A minibinder against a gammaproteobacterial Knr4/Smi1-like protein

The target was a Knr4/Smi1-like domain-containing protein from Gammaproteobacteria.

Target sequence: MEILEKLEKKYQIMLPKTYKRWFIEGGQKNDSFIGTDIDEPYLNELNDWAKELLEDSGSEYILPENAFVFAMHQGYQFMYFICDGHDDPEVWYYIEDEPMPVVKWKSFSDFIHESV

Starting binder sequence: PSEEARQRAKAIVRKYTGEGFSSKEAEREAYAGVIREMSELAKEFGISREEALELAGKFNKSLLRFLAQ

A model of the two together, with the target as the first chain:
Amino acid sequence: MEILEKLEKKYQIMLPKTYKRWFIEGGQKNDSFIGTDIDEPYLNELNDWAKELLEDSGSEYILPENAFVFAMHQGYQFMYFICDGHDDPEVWYYIEDEPMPVVKWKSFSDFIHESV
Amino acid sequence: PSEEARQRAKAIVRKYTGEGFSSKEAEREAYAGVIREMSELAKEFGISREEALELAGKFNKSLLRFLAQ
Repeated sequence: MEILEKLEKKYQIMLPKTYKRWFIEGGQKNDSFIGTDIDEPYLNELNDWAKELLEDSGSEYILPENAFVFAMHQGYQFMYFICDGHDDPEVWYYIEDEPMPVVKWKSFSDFIHESV
Repeated sequence: PSEEARQRAKAIVRKYTGEGFSSKEAEREAYAGVIREMSELAKEFGISREEALELAGKFNKSLLRFLAQ
């Protein structure tokens, strides 16, 4: 998939196998994501938008360099994982005005199952 | 814009776009609602409609993209 390869090159990461499979199979086009930036053309901007939201919320959290923000809903909440070689990583969640993000799903597979 | 106007704009945007949408039509209607209330806020605070909508867009890039159409 051309977009996934471009993201990996841009951010110097390897995207998790579960995320790539889900994306290729069209999982991001599910109606549960109406209003959520989770697909082209904005995927390559979500890390930057997440950093802006953290700063605007006064959070001291620094988004790790190997983090990939894969979803942003209406400018006030986002979800990401750490690209550390795990095929099915934990999914982190941040919502504006909170001090820190939290692990909300134990794996990306769990996120997929809840979003259906 | 004053801090009061900014907080009012944030509240308006979050009221209409703080939850998921059941359809594309619901999303579009939410943005229309923001536009209507921001137009009233503009009159209340004596700023232009364009300035008020730009202020609302600072809180929601999806809204900003909708306005650019």

All structures and binding outcomes here were predicted by computation, and none was measured in an assay.

The first candidate, Arg65Met, was predicted to bind worse than the starting design, which served as the reference. In helix 4 of the binder, Arg65 had formed a salt bridge with target Asp37 and lain against target Tyr42, hydrogen bonding to it as well. Methionine still met Tyr42 and reached target Trp49, but that nonpolar contact apparently could not replace the polar ones.

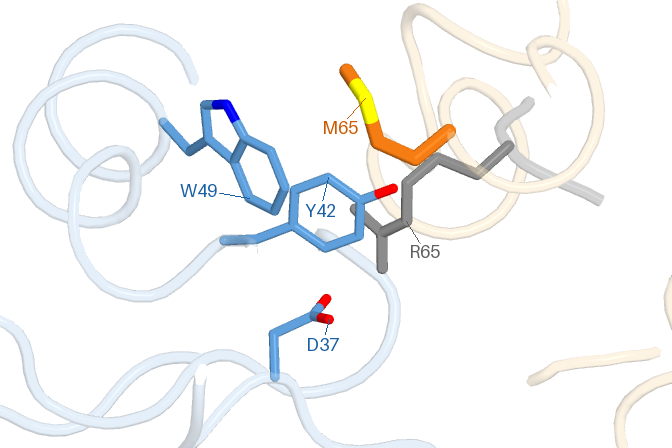
Arg65Met beside target Asp37, Tyr42 and Trp49, with the old side chain in gray, the new one in orange and target residues in blue. Here and below, any dashes link polar atoms that lie close in one sampled model; the text goes by what most predictions agree on, which may be fewer bonds.

Phe21Met was computed to be unfavorable for binding. The phenylalanine, in a binder loop, had covered target Ile34, Gly35 and Gln74, whereas methionine kept only Gln74. The backbone hydrogen bond between binder Glu19 and target His73 also disappeared. A broad, rigid ring probably suited this surface better than a flexible chain.

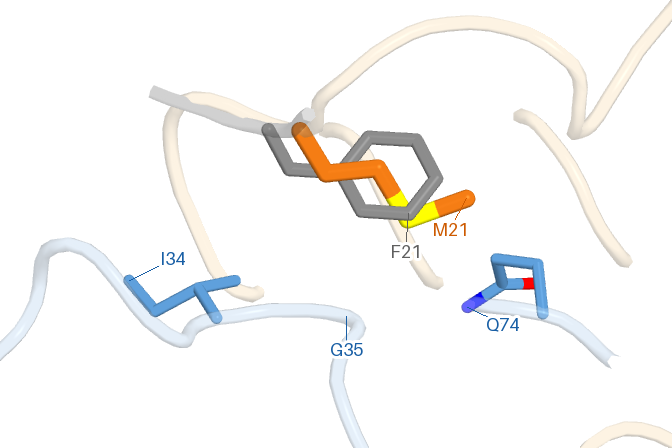
Phe21Met with target Ile34, Gly35 and Gln74.

For the Glu27Arg variant, modelled binding was weaker than that of the reference. Glu27, in binder helix 2, had only grazed target Ile34, Gly35 and Gln74, and arginine grazed Gly35 alone. Binder Arg65 meanwhile switched its salt bridge from target Asp37 to Glu45. Although the target is acidic, a long, positive side chain here found no partner.

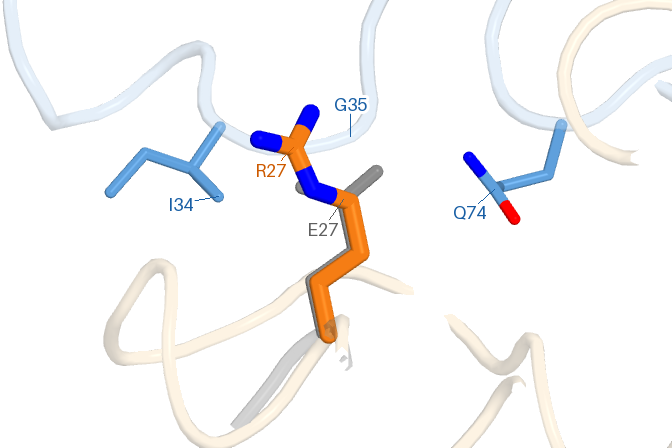
Glu27Arg near target Ile34, Gly35 and Gln74.

Owing to Lys10Asn, the predicted complex weakened. Lys10, in binder helix 1, had made a salt bridge with target Asp97, which the shorter, neutral asparagine hardly reached. Binder Arg6 took over that bridge, and binder Val13 and Arg14 settled against target Tyr76 and Ile95, respectively, but these gains seemingly did not make up for the lysine.

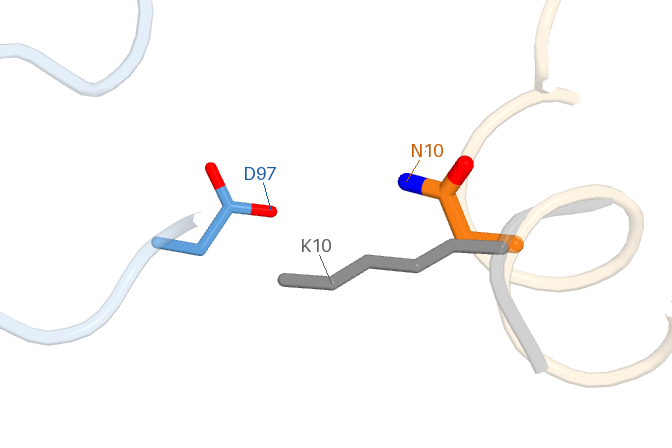
Lys10Asn beside target Asp97, with the old binder superimposed on the new pose.

According to the prediction, the Glu27Asp variant bound far worse than the reference. It could not be placed reliably on the target, leaving no new contacts to inspect. The glutamate's marginal contacts did not explain so large an effect, though aspartate holds its charge closer to the backbone and is generally less suited to a helix.

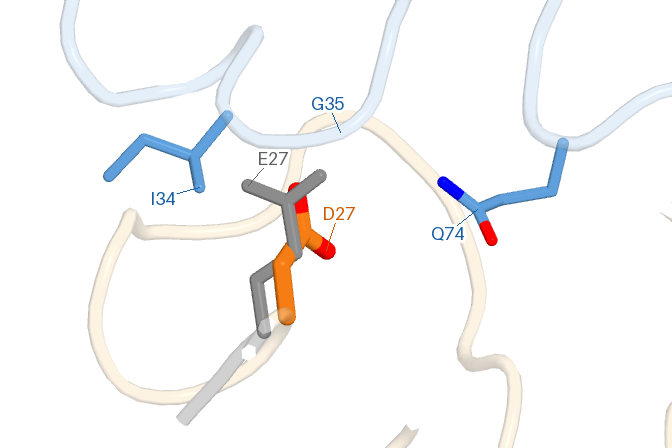
Glu27Asp overlaid on the earlier design's pose, with target Ile34, Gly35 and Gln74.

Arg14Phe was predicted to be highly unfavorable. From binder helix 1, Arg14 had rested against target Tyr76 and Glu96 while pairing with the Glu96 charge. With phenylalanine, no dependable binding arrangement emerged. A ring can offer packing but no salt bridge, which suggests that the charge mattered.

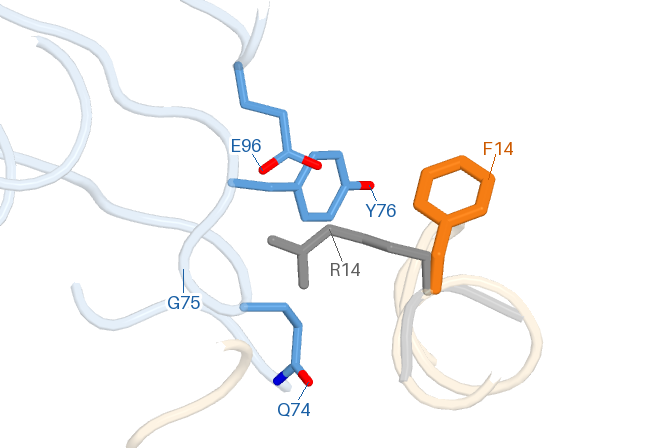
Arg14Phe overlaid on the earlier design's pose, with target Gln74, Gly75, Tyr76 and Glu96.

For the Glu27Gln variant, computed binding was stronger than that of the reference. Glutamine brushed target Ile34, Gly35 and Gln74 just as glutamate had. The gains lay elsewhere: binder Arg14 hydrogen bonded to the backbone of target Gly75, and binder Arg65 added a salt bridge to target Glu45. Given the arginine and aspartate results, the likely benefit was shedding a negative charge near an acidic target while preserving the side chain's size. This candidate became the reference.

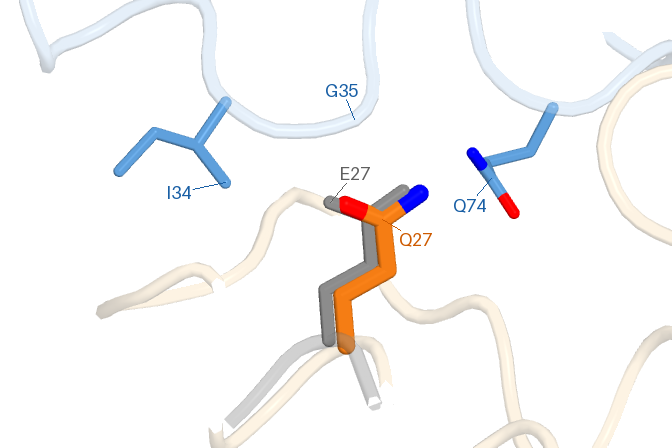
Glu27Gln near target Ile34, Gly35 and Gln74.

With Gly18Ala, the modelled complex weakened greatly. This binder loop position kept its backbone hydrogen bond with target Tyr76, but the bond from binder Arg14 to target Gly75 was lost. Glycine permits backbone angles that are costly for alanine, so the added methyl group may have strained the loop.

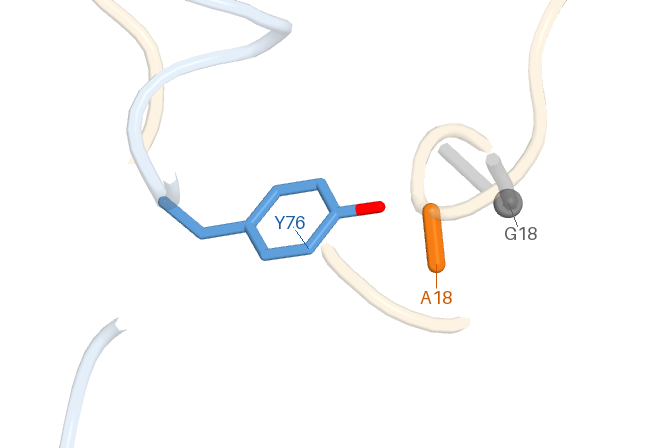
Gly18Ala beside target Tyr76.

The Ser62Leu variant was predicted to bind far worse than the reference. Ser62, in binder helix 4, had hydrogen bonded to target Asp37, and the leucine variant found no well-defined position on the target. Leucine removes the hydroxyl and adds bulk, either of which could have been costly beside a carboxylate.

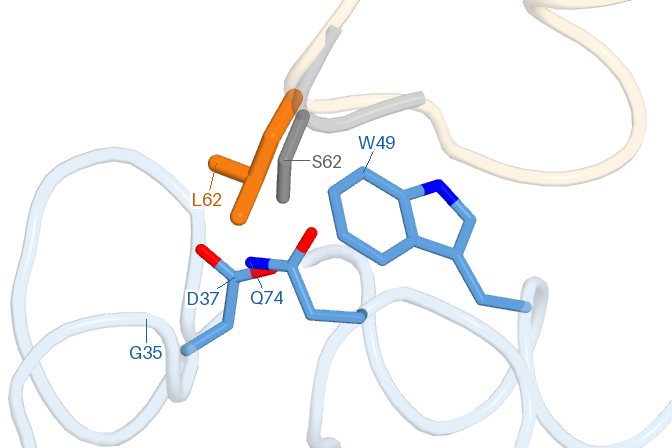
Ser62Leu with target Gly35, Asp37, Trp49 and Gln74.

Ser62Lys was computed to be strongly unfavorable. In place of the serine's hydrogen bond, lysine lay against target Asp37 and formed a salt bridge with it. However, binder Arg65 lost its own bridge to Asp37, and binder Arg14 lost its bond to target Gly75. The lysine may have competed for an occupied partner while crowding a site better suited to a small residue.

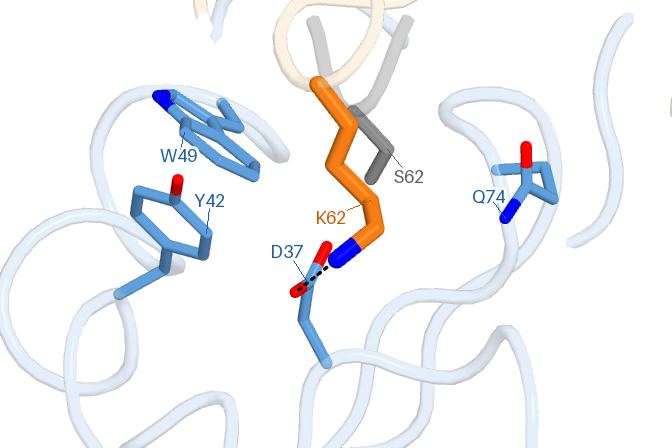
Ser62Lys with target Asp37, Tyr42, Trp49 and Gln74.

For Phe59Leu, expected binding was much weaker than that of the reference. Phe59, in binder helix 3, had only skimmed target Gln74 and Gly75, and leucine extended this light contact to Tyr76 and Glu96. Binder Thr17 gained a backbone hydrogen bond with target His73, but binder Arg14 and Arg65 lost their links to target Gly75 and Glu45, respectively. Perhaps the ring had mainly supported the binder's own fold.

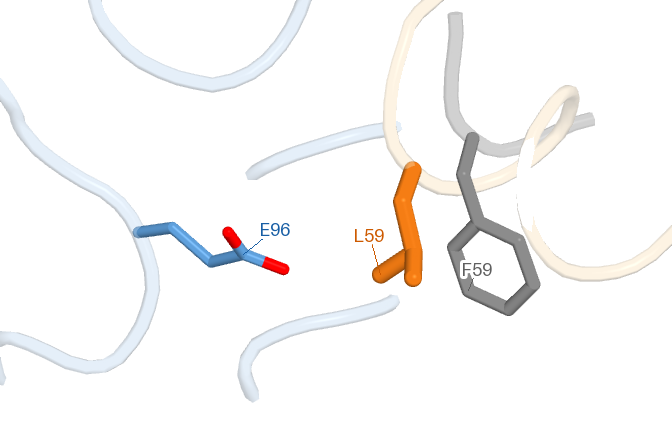
Phe59Leu near target Glu96.

Owing to Arg65Ile, the predicted complex weakened sharply. Isoleucine stayed against target Tyr42 but gave up the salt bridges to target Asp37 and Glu45, and binder Arg14 again lost its bond to target Gly75. As with methionine, a nonpolar side chain seemed insufficient at a tyrosine flanked by acidic residues.

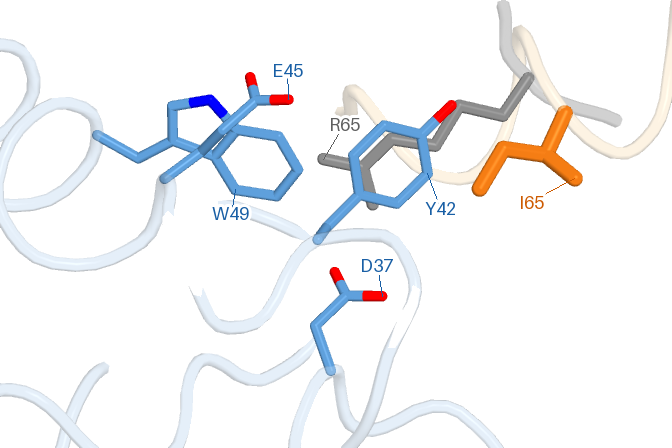
Arg65Ile with target Asp37, Tyr42, Glu45 and Trp49.

According to the prediction, the Gly57Ser variant bound better than the reference. Neither residue at this position in binder helix 3 made lasting contact with the target. Elsewhere, binder Gly18 gained a backbone hydrogen bond with target Gln74, the backbones of binder Phe21 and target Ile34 became hydrogen bonded, and binder Ser62 settled against target Tyr42. In exchange, binder Tyr31 and Asn60 lost hydrogen bonds to target Gln74, and binder Arg65 lost its bridge to target Asp37. The effect was presumably indirect, perhaps through a steadier helix. This candidate, carrying Glu27Gln+Gly57Ser, became the reference.

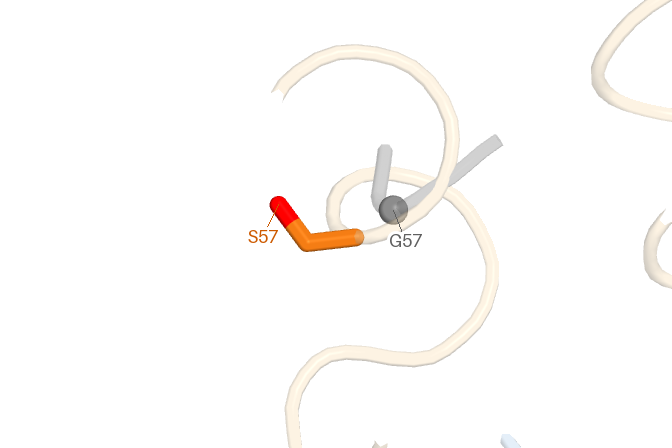
Gly57Ser, with no target residue close enough to be drawn.

Ser22Ala was modelled as highly unfavorable. Both residues, in the binder loop, only brushed target Ile34. Binder Tyr31 and Asn60 regained their bonds to target Gln74, and binder Glu19 made a backbone bond with target His73. However, binder Arg14, Gly18 and Ser62 lost their respective links to target Gly75, Gln74 and Tyr42. The hydroxyl may have helped to shape the loop.

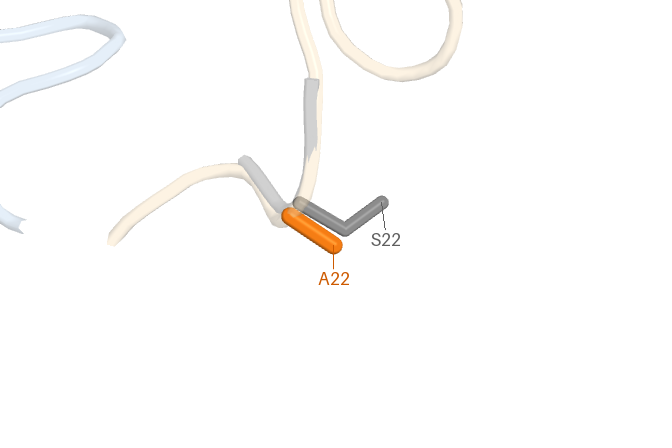
Ser22Ala, with no target residue near enough to be shown.

For Gly20Pro, predicted binding was far weaker than that of the reference. The loop glycine had lightly touched target Ile34, His73 and Gln74; proline traded Gln74 for target Ser32, and the binder shifted on the target. Binder Arg14 gained contacts with target Ile95 and the Glu96 backbone but lost its bond to Gly75. Binder Thr17 replaced Gly18 in bonding to target His73, and binder Lys10 lost a salt bridge to target Glu96. Proline's constrained backbone probably reshaped the loop.

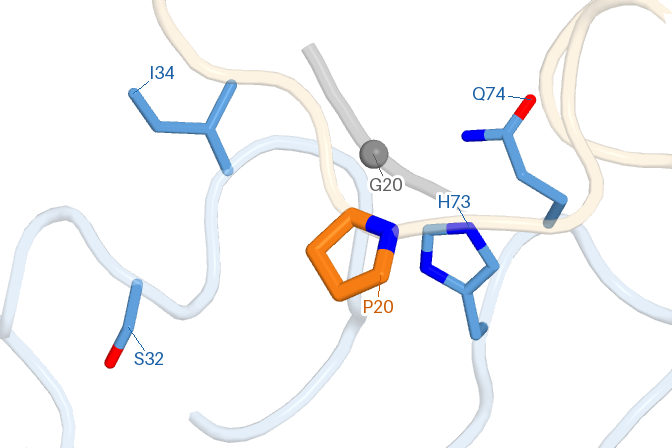
Gly20Pro with target Ser32, Ile34, His73 and Gln74.

With Ser62Val, the computed complex weakened greatly. In this reference, the serine hydrogen bonded to target Asp37 and nestled against target Tyr42 and Trp49. The valine variant had no trustworthy placement. Together with leucine and lysine, it suggested that the position needed both small size and a hydrogen bond donor.

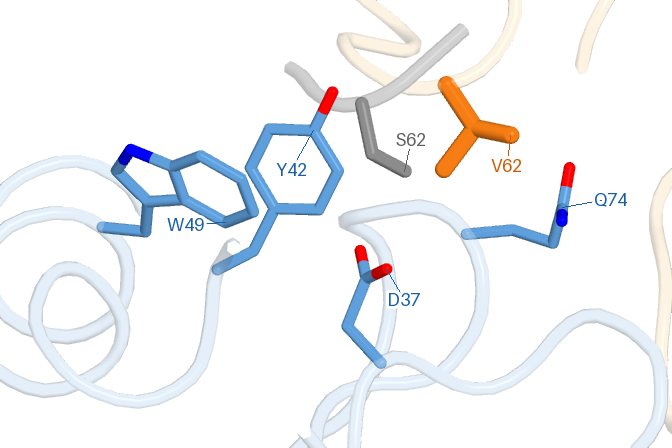
Ser62Val with target Asp37, Tyr42, Trp49 and Gln74.

The Lys24Glu variant was predicted to bind far worse than the reference. Either residue, in binder helix 2, made only glancing contact with target Ile34. Binder Tyr31 and Asn60 gained hydrogen bonds to target Gln74, but backbone bonds were lost between binder Gly18 and target His73 and Gln74, and between binder Phe21 and target Ile34. Repulsion from the acidic target may have unseated the loop.

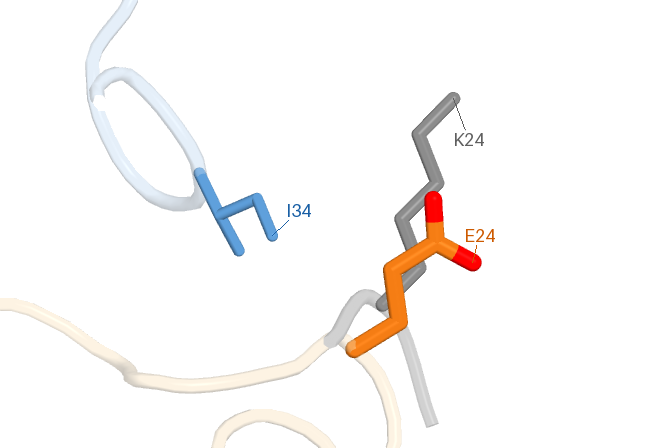
Lys24Glu near target Ile34.

The best design overall was Glu27Gln+Gly57Ser, predicted to bind far better than the start and with a confidently modelled interface.

Final binder sequence: PSEEARQRAKAIVRKYTGEGFSSKEAQREAYAGVIREMSELAKEFGISREEALELASKFNKSLLRFLAQ

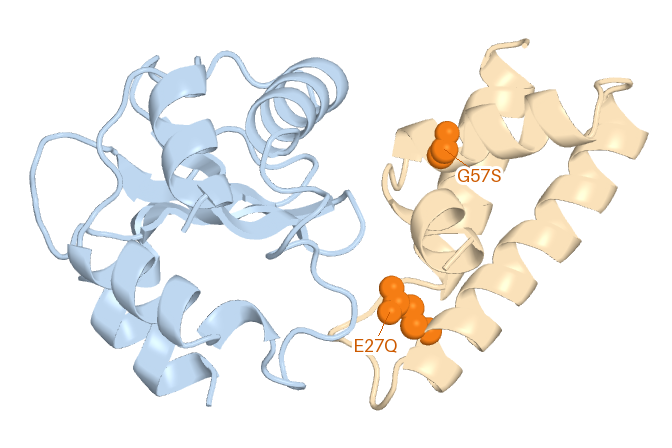
The whole final complex, with the target in pale blue, the binder in pale orange and the side chains changed by Glu27Gln+Gly57Ser as orange spheres.

The predictions favored a binder that met this target's acidic residues with long, positive side chains. Binder Lys10 and Arg14 paired with target Glu96, binder Lys58 with target Glu52 and Asp56, binder Lys61 with target Glu52, and binder Arg65 with target Glu45. They also favored a binder loop making backbone hydrogen bonds with target His73, Gln74 and Tyr76, with glycines at binder positions 18 and 20, serine at 22, and an aromatic ring at 21 over target Ile34 and Gly35. Binder position 62 did best with a small hydroxyl side chain facing target Asp37.

Around these contacts, the preferred binder residues were Lys24, Gln27, Ser57 and Phe59, all influential despite little or no direct contact. The predictions argued against removing the positive charges at 10, 14 or 65, enlarging residue 62, stiffening the loop at its glycines, or placing acidic side chains at 24 or 27.